# Review of a minibinder against a Sphingobium sigma subunit

The target was an RNA polymerase sigma subunit from Sphingobium, possibly a single domain of it. Its site was mostly helical, with hydrophobic patches bordered by arginines and one short, exposed strand.

Target sequence: MTEARAREALRRTLAKASERDMHVDVDPAILDRLEDAIRRLSRLQREIMLAVRLDDMDYAQIAERTGLSQRQVEAMMVRALINFQRNLADPDRHA

Starting binder, 72 residues: VKITEETIEAARRLAEVVTKAAAAADDDGGDDDDVRELIRILREVGDFLLRALSRRVLRRWRRRRRRFRRRR

Here is the predicted structure of the unmutated complex.
Amino acid sequence: MTEARAREALRRTLAKASERDMHVDVDPAILDRLEDAIRRLSRLQREIMLAVRLDDMDYAQIAERTGLSQRQVEAMMVRALINFQRNLADPDRHA
Amino acid sequence: VKITEETIEAARRLAEVVTKAAAAADDDGGDDDDVRELIRILREVGDFLLRALSRRVLRRWRRRRRRFRRRR
Repeated sequence: MTEARAREALRRTLAKASERDMHVDVDPAILDRLEDAIRRLSRLQREIMLAVRLDDMDYAQIAERTGLSQRQVEAMMVRALINFQRNLADPDRHA
Repeated sequence: VKITEETIEAARRLAEVVTKAAAAADDDGGDDDDVRELIRILREVGDFLLRALSRRVLRRWRRRRRRFRRRR
């Protein structure tokens, strides 16, 4: 049942963001954590995320660039997103 | 809307939930609809978080500086 609770909590957060979403504010300390989370991704995961974010590439274009199938790109993107969001919670570096 | 510690913790929990749900679906072949919904939410959260980073900051990771040194 924890999946349903996590999903519900996030839907609430995203609904709030959608309702007043004209401003996205973020503290500099959180910006540093976001940047660090990206740095800790694998090279391929980071490249796929940046291709979507910066180049507006779709998955077919990314597949052609990387030599992966479109399904492999989709799976890799899911992996990258999981790792990105886990890395934000950090500070699990040494322990 | 601000990105807060609460937002980051919720995103982390979502990532854990998606990881477990994907593993269970692979084993059982079961809940594709629930897993798809979770992945859609994961993508929306990731996109929202990436918007907090400016294109200039993200472009730094593309623009890799190589130290050019002439060998002598």

The binder's first residues paired with the target strand around D25. Its helices 1 and 3 lay against target L10, L34 and the stretch from V78 to A89, while helix 4 covered target L50 and L54. All structures and binding effects described here were computed, and none was measured.

Each mutant was made from the current lead, initially the starting binder, and compared with it. Residues belong to the binder unless marked as the target's.

## The helical core and its edges

Mutant 1 combined T4V, A15L, G46M and W61R. A15 had rested on target I82 and R86, and W61 on target R39 and R46; T4 and G46 made only glancing contact. The calculation strongly disfavored the set. No reliable pose emerged, so the cause was uncertain, but leucine may have crowded position 15, and R61 may have been repelled by the target's arginines.

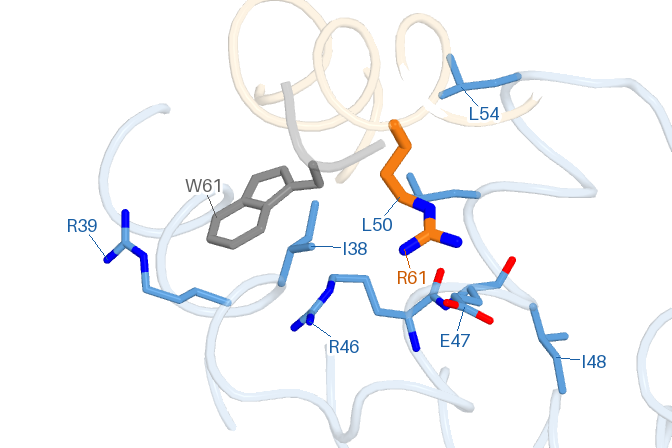
W61R, overlaid on the earlier pose near target R39 and R46, with the old side chain gray, the new one orange and target residues blue. Here and below, any dashes link polar atoms that lie close in one sampled model; only those that persist from model to model count as bonds in the text.

Mutant 2 carried I8L, F48S, L58Y and R64P. I8 had touched target I30, L88 and A89; F48, target A17 and V24; and L58, target L50, R53 and L54. R64 had no regular partner. Predicted affinity was essentially unchanged, and the starting binder stayed. L8 held much the same patch, while S48 and Y58 gave up most contact, suggesting that neither F48 nor L58 was essential.

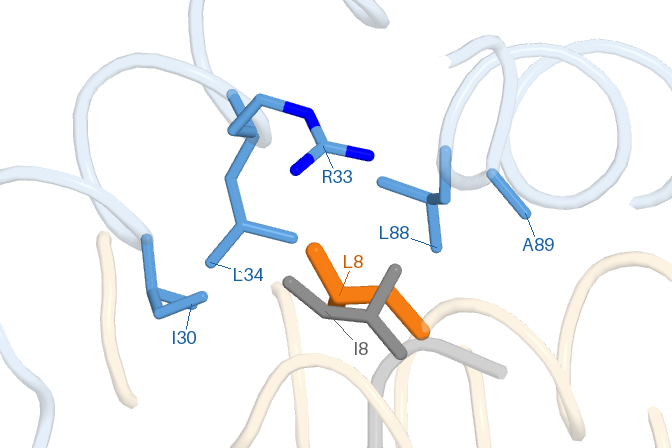
I8L beside target I30, R33, L88 and A89.

Mutant 3 introduced three aspartates, A11D, L42D and E44D. A11 had met target Q85, L42 had lain on target L81 and Q85, and E44 had grazed target L14. Computed binding went down sharply. The model could not place the binder with confidence, plausibly because burying carboxylates at 11 and 42 stripped them of water without supplying a countercharge.

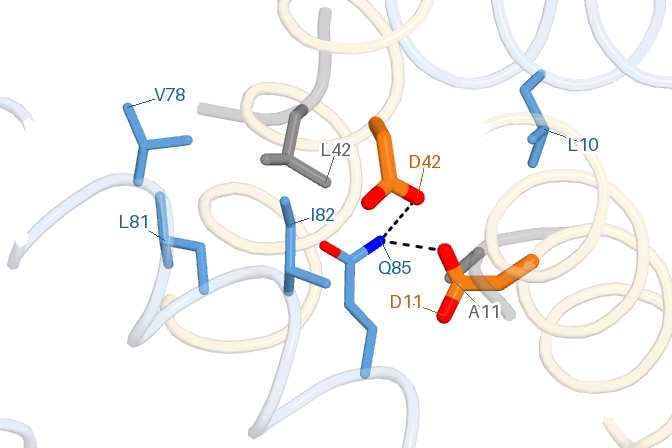
L42D and A11D near target L10, L81 and Q85.

In mutant 4, K2R, A11G and F48V altered residues that had touched target D25, target Q85, and target A17 and V24, respectively. Predicted affinity increased, making this the current lead. V48 kept target A17, R2 and G11 made only light contact, and V1 gained target T13 and V24. Smaller side chains may have let the binder settle closer, though no mutation was tested alone.

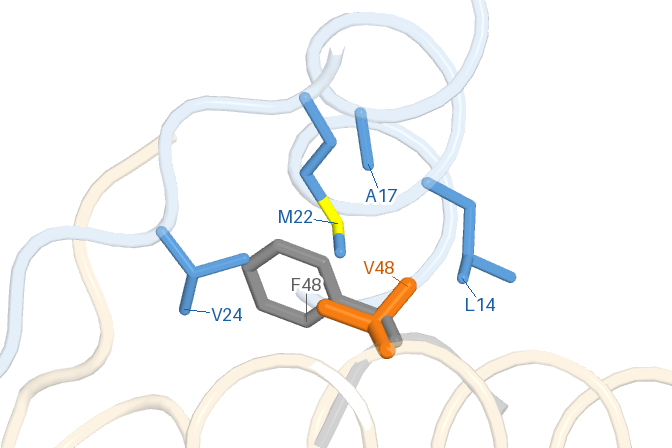
F48V beside target A17 and V24.

## Helix 3 and its neighbors

Mutant 5 brought together E5W, D47Q, L49D and L53R. E5 and D47 had formed salt bridges with target R33 and R53, respectively; L49 had touched target L34 and F84, and L53 target L34, E35 and I38. By the model, it was far less likely to bind. No dependable pose was found. Removing salt bridges while charging a hydrophobic patch probably compounded the cost.

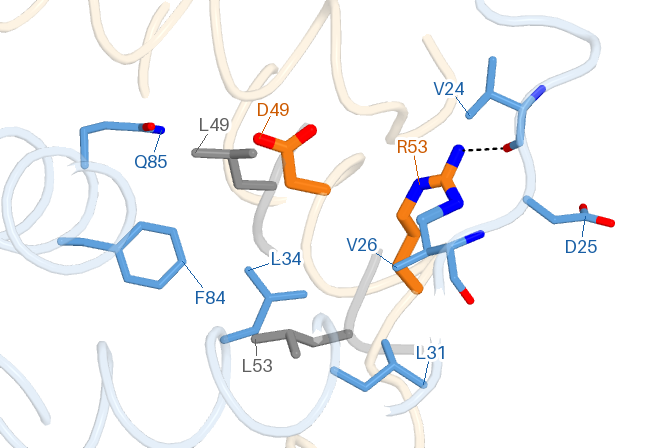
L53R and L49D near target V26, L34 and F84.

Mutant 6 contained V17I, R43V and V45I. V17 had touched target E3, R43 had hydrogen-bonded to target Y59 and leaned on target L81, and V45 had met target L10 and L14. Computed binding held level, and the mutations were dropped. I17 kept its partner, I45 added target T13, and V43 lost the hydrogen bond, so small gains and losses may have cancelled.

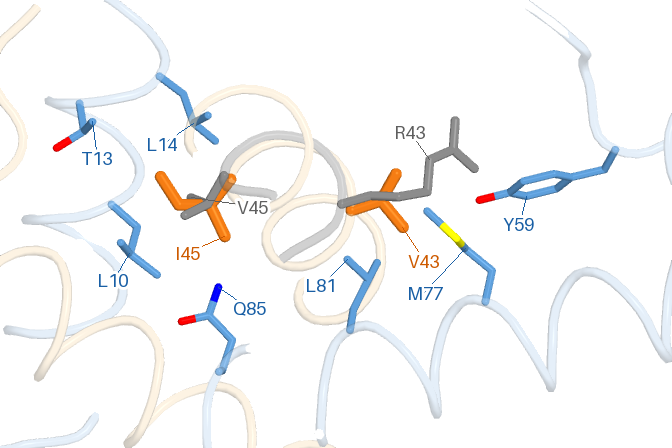
V45I and R43V with target L10, T13, L14, Y59 and L81.

Mutant 7 made R13V, D34E, L49Q and F68L. R13 had hydrogen-bonded to the backbone of target M1, D34 had paired with target R7, L49 had met target L34 and F84, and F68 had touched target E47. The calculation showed no clear preference, so the current lead stood. V13 lost its hydrogen bond, E34 kept the salt bridge, and L68 came away. Q49 retained leucine's contacts and hydrogen-bonded to target Q85, which perhaps paid for burying a neutral amide.

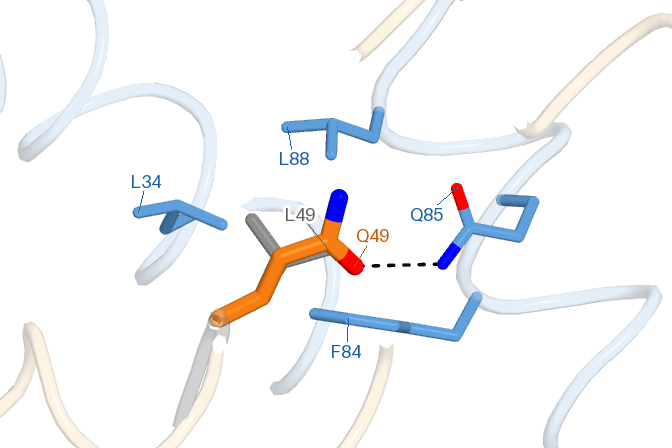
L49Q among target L34, F84, Q85 and L88.

Mutant 8 repeated L49Q with V17A, F68I and R71P, where the old residues had touched target E3, E47 and, faintly, R65. Predicted affinity stayed about the same, and nothing was carried forward. Q49 again bonded to target Q85. The other three positions lost contact, implying that they had contributed little in this pose.

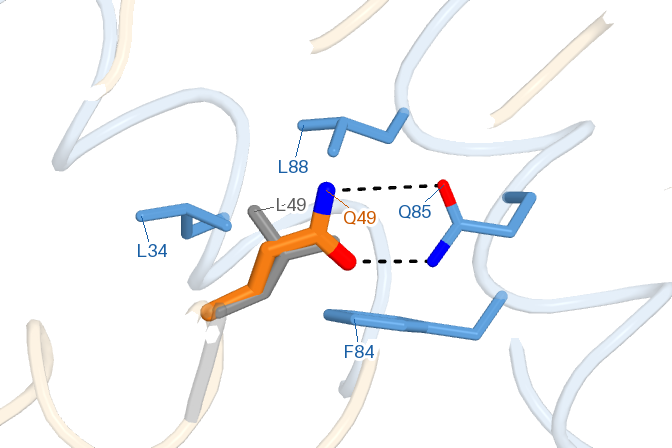
L49Q with target F84 and Q85.

## The surface around target Q85

Mutant 9 comprised R2A, L38K and L42F. R2 had brushed target D25, L38 had lain along target R7, and L42 had just reached target L81 and Q85. The calculation disfavored it. K38 paired with target E3 and F42 pressed against target L81, I82 and Q85, but L14 lost target A6 and R7, and T19 lost target R86. The larger ring may have displaced helix 1.

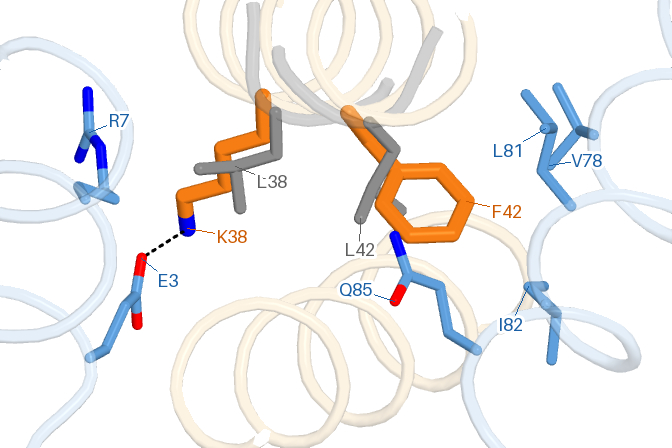
L42F and L38K near target E3, R7, L81, I82 and Q85.

Mutant 10 carried E6A, G11D and E44L. E6 had skimmed target M1, G11 had sat near target L10 and Q85, and E44 had rested on target L14. Computed binding went down. A6 lost contact, L44 kept its partner and D11 hydrogen-bonded to target Q85, but V1 and I3 lost their packing against target V24. Refilling position 11 possibly undid the closer fit at the strand.

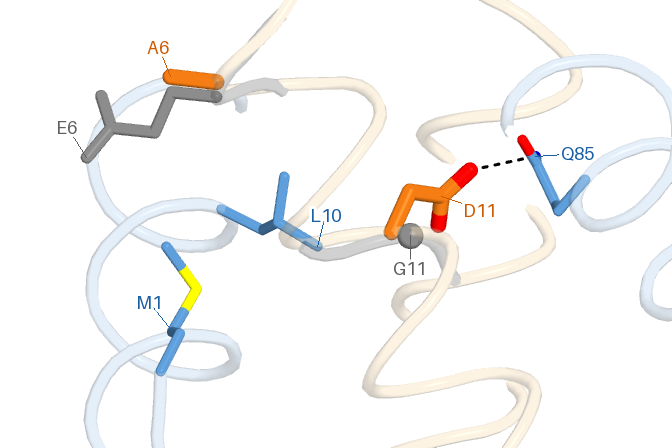
G11D and E6A with target M1, L10 and Q85.

## Helices 2 to 4 and the tail

Mutant 11 combined G30L, W61L, R67Y and F68I. W61 had spanned target I38, R39, R46 and L50, and F68 had touched target E47; G30 and R67 lacked lasting contacts. The model judged it more likely to bind, and it became the current lead. L30 reached target A75 and V78, while L61 met target E35, I38 and R39 and made a backbone hydrogen bond to target R46. Y67 and I68 had no stable partners, so the new hydrophobic contact at 30 was a plausible contributor.

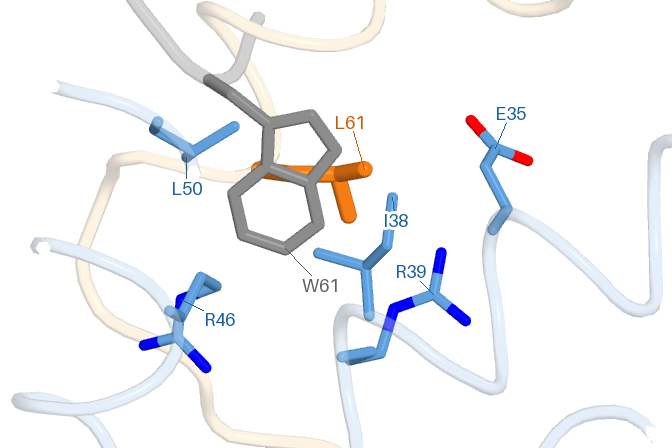
W61L beside target E35, I38, R39 and R46.

Mutant 12 introduced T19A, R43T, G46L and R70G. T19 had hydrogen-bonded to target R86, R43 had leaned on target L81, G46 had scarcely reached target F84 and Q85, and R70 had been free. Predicted affinity increased, and all four mutations entered the current lead. L46 nestled against target M49, L81 and F84, probably filling a hydrophobic gap. A19 met target I82, T43 met target R53, and the strand pairing extended to target D27. The tail now lay on the target around E47, perhaps helped by the flexibility of G70.

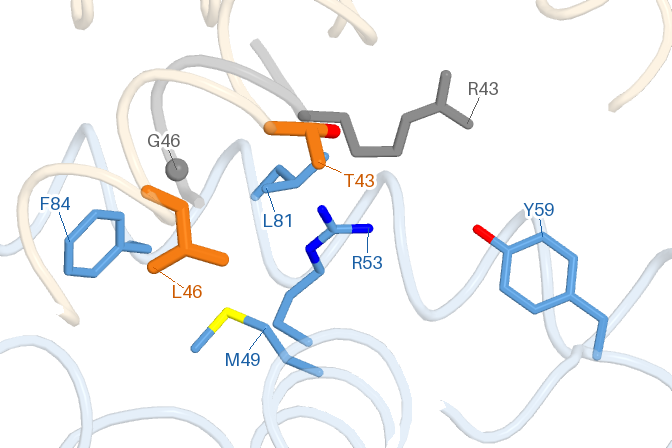
G46L and R43T among target M49, R53, L81 and F84.

Mutant 13 made E16H, D31E and R65K, at residues that had formed salt bridges with target R86, R71 and D55, respectively. Predicted affinity decreased. H16 and E31 lost their partners, and K65 shifted to target R43. Since two of the mutations preserved charge, side-chain length and shape apparently mattered too.

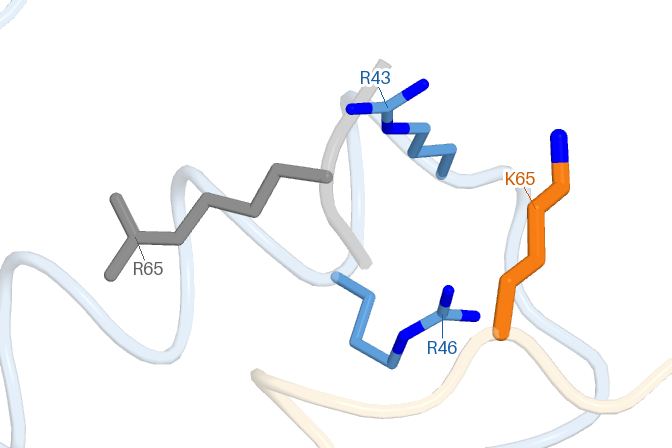
R65K near target R43 and R46, with the old binder overlaid on the new pose.

## Packing along helix 1, helix 3 and the tail

Mutant 14 contained R2K, I8V, G11M and I68M. R2 had paired with target D27, I8 had touched target I30, L88 and A89, and G11 had grazed target L10 and Q85. I68 had sat among target E47, I48, M57, I62 and T66. Computed binding went down steeply. V8 kept its contacts, but K2 lost the salt bridge and M68 left its pocket. M11 pushed against target L10, F84 and Q85, possibly shifting helix 1, as A15 lost target I82 and E16 lost target R86.

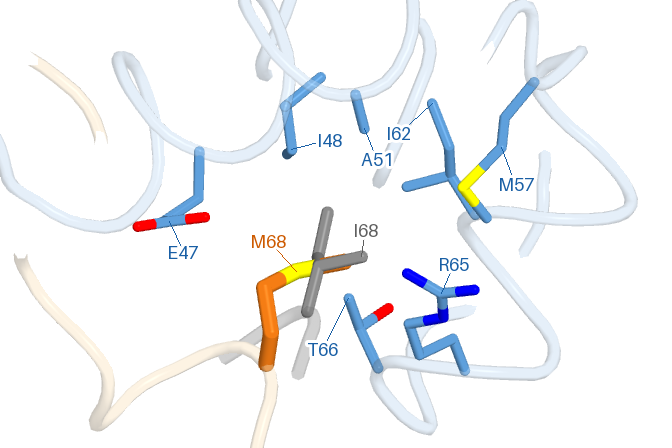
I68M with target E47, I48, M57, I62 and T66.

Mutant 15 placed aromatic rings through I8F, A15Y and R64Y. I8 had occupied the patch at target I30, L88 and A89, A15 had faced target I82 and Q85, and R64 had brushed target R43 and E47. It was heavily disfavored by the calculation. No trustworthy pose remained, though crowding beneath helix 1 would fit both this result and the earlier one with A15L.

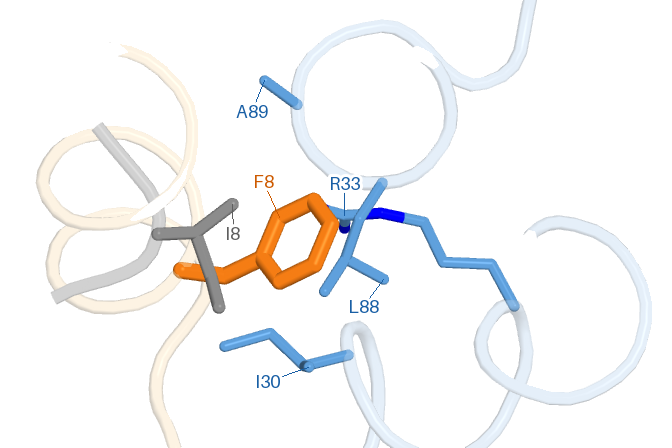
I8F, overlaid on the earlier pose, near target I30, R33, L88 and A89.

Mutant 16 carried T43W, R64N, R66Y and R71Q. T43 had touched target R53, R66 and more lightly R64 had met target R43 and E47, and R71 had rested on target R65. By the model, it was less likely to bind. W43 reached target V52, M77 and L81, but Y66 and Q71 disengaged and I3 lost its backbone bond to target D27. Those losses seemingly outweighed the added packing.

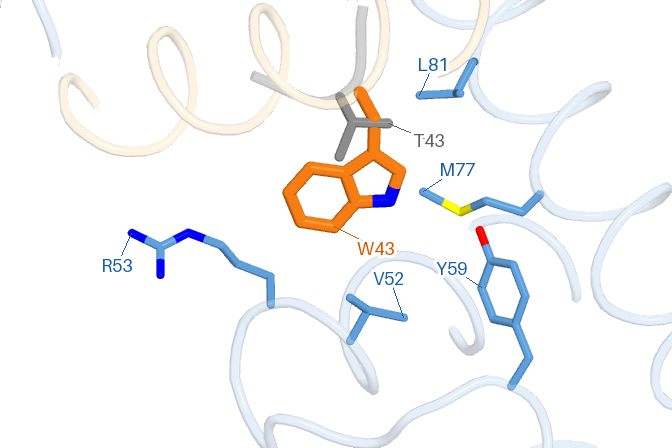
T43W among target V52, R53, M77 and L81.

## The whole interface

The best design was mutant 12, which also inherited the mutations of mutants 4 and 11. The calculation favored it far above the starting binder and gave it a confident pose.

Final binder: VRITEETIEAGRRLAEVVAKAAAAADDDGLDDDDVRELIRILTEVLDVLLRALSRRVLRRLRRRRRYIRGRR

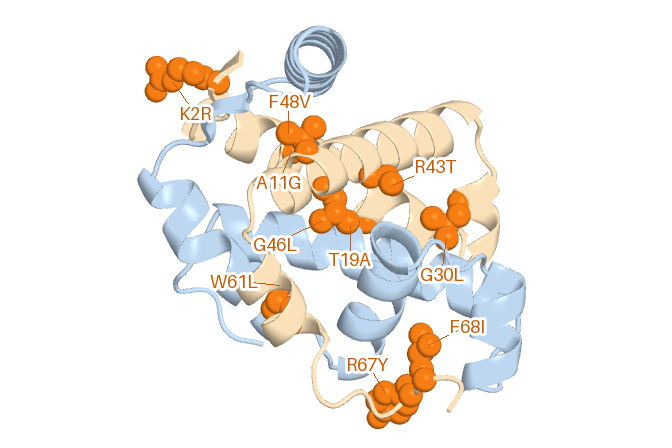
The final complex, with the target pale blue, the binder pale orange and side chains that differ from the start as orange spheres.

The predictions favored a binder whose first residues paired with the target backbone from H23 to D27, and whose helix 1 presented an aliphatic side chain at 8 and very small residues at 11 and 15. They favored leucine at 30 against target V78, at 42 beside target Q85, at 46 against target M49, L81 and F84, and at 61 against target I38. Leucines at 49 and 53 covered target L34, and isoleucine at 68 suited the pocket at target I48, M57 and I62. Around this core, E5, E16, D31 and D47 paired with target arginines, and R2 and R65 with target aspartates.

Position 48 tolerated smaller residues, and 49 accepted glutamine. The model disfavored mutants with bulk under helix 1, charge at 11, 42, 49 or 53, large rings at 42 or 43, or several broken salt bridges. Because mutations always came in groups, each of these preferences remained an inference.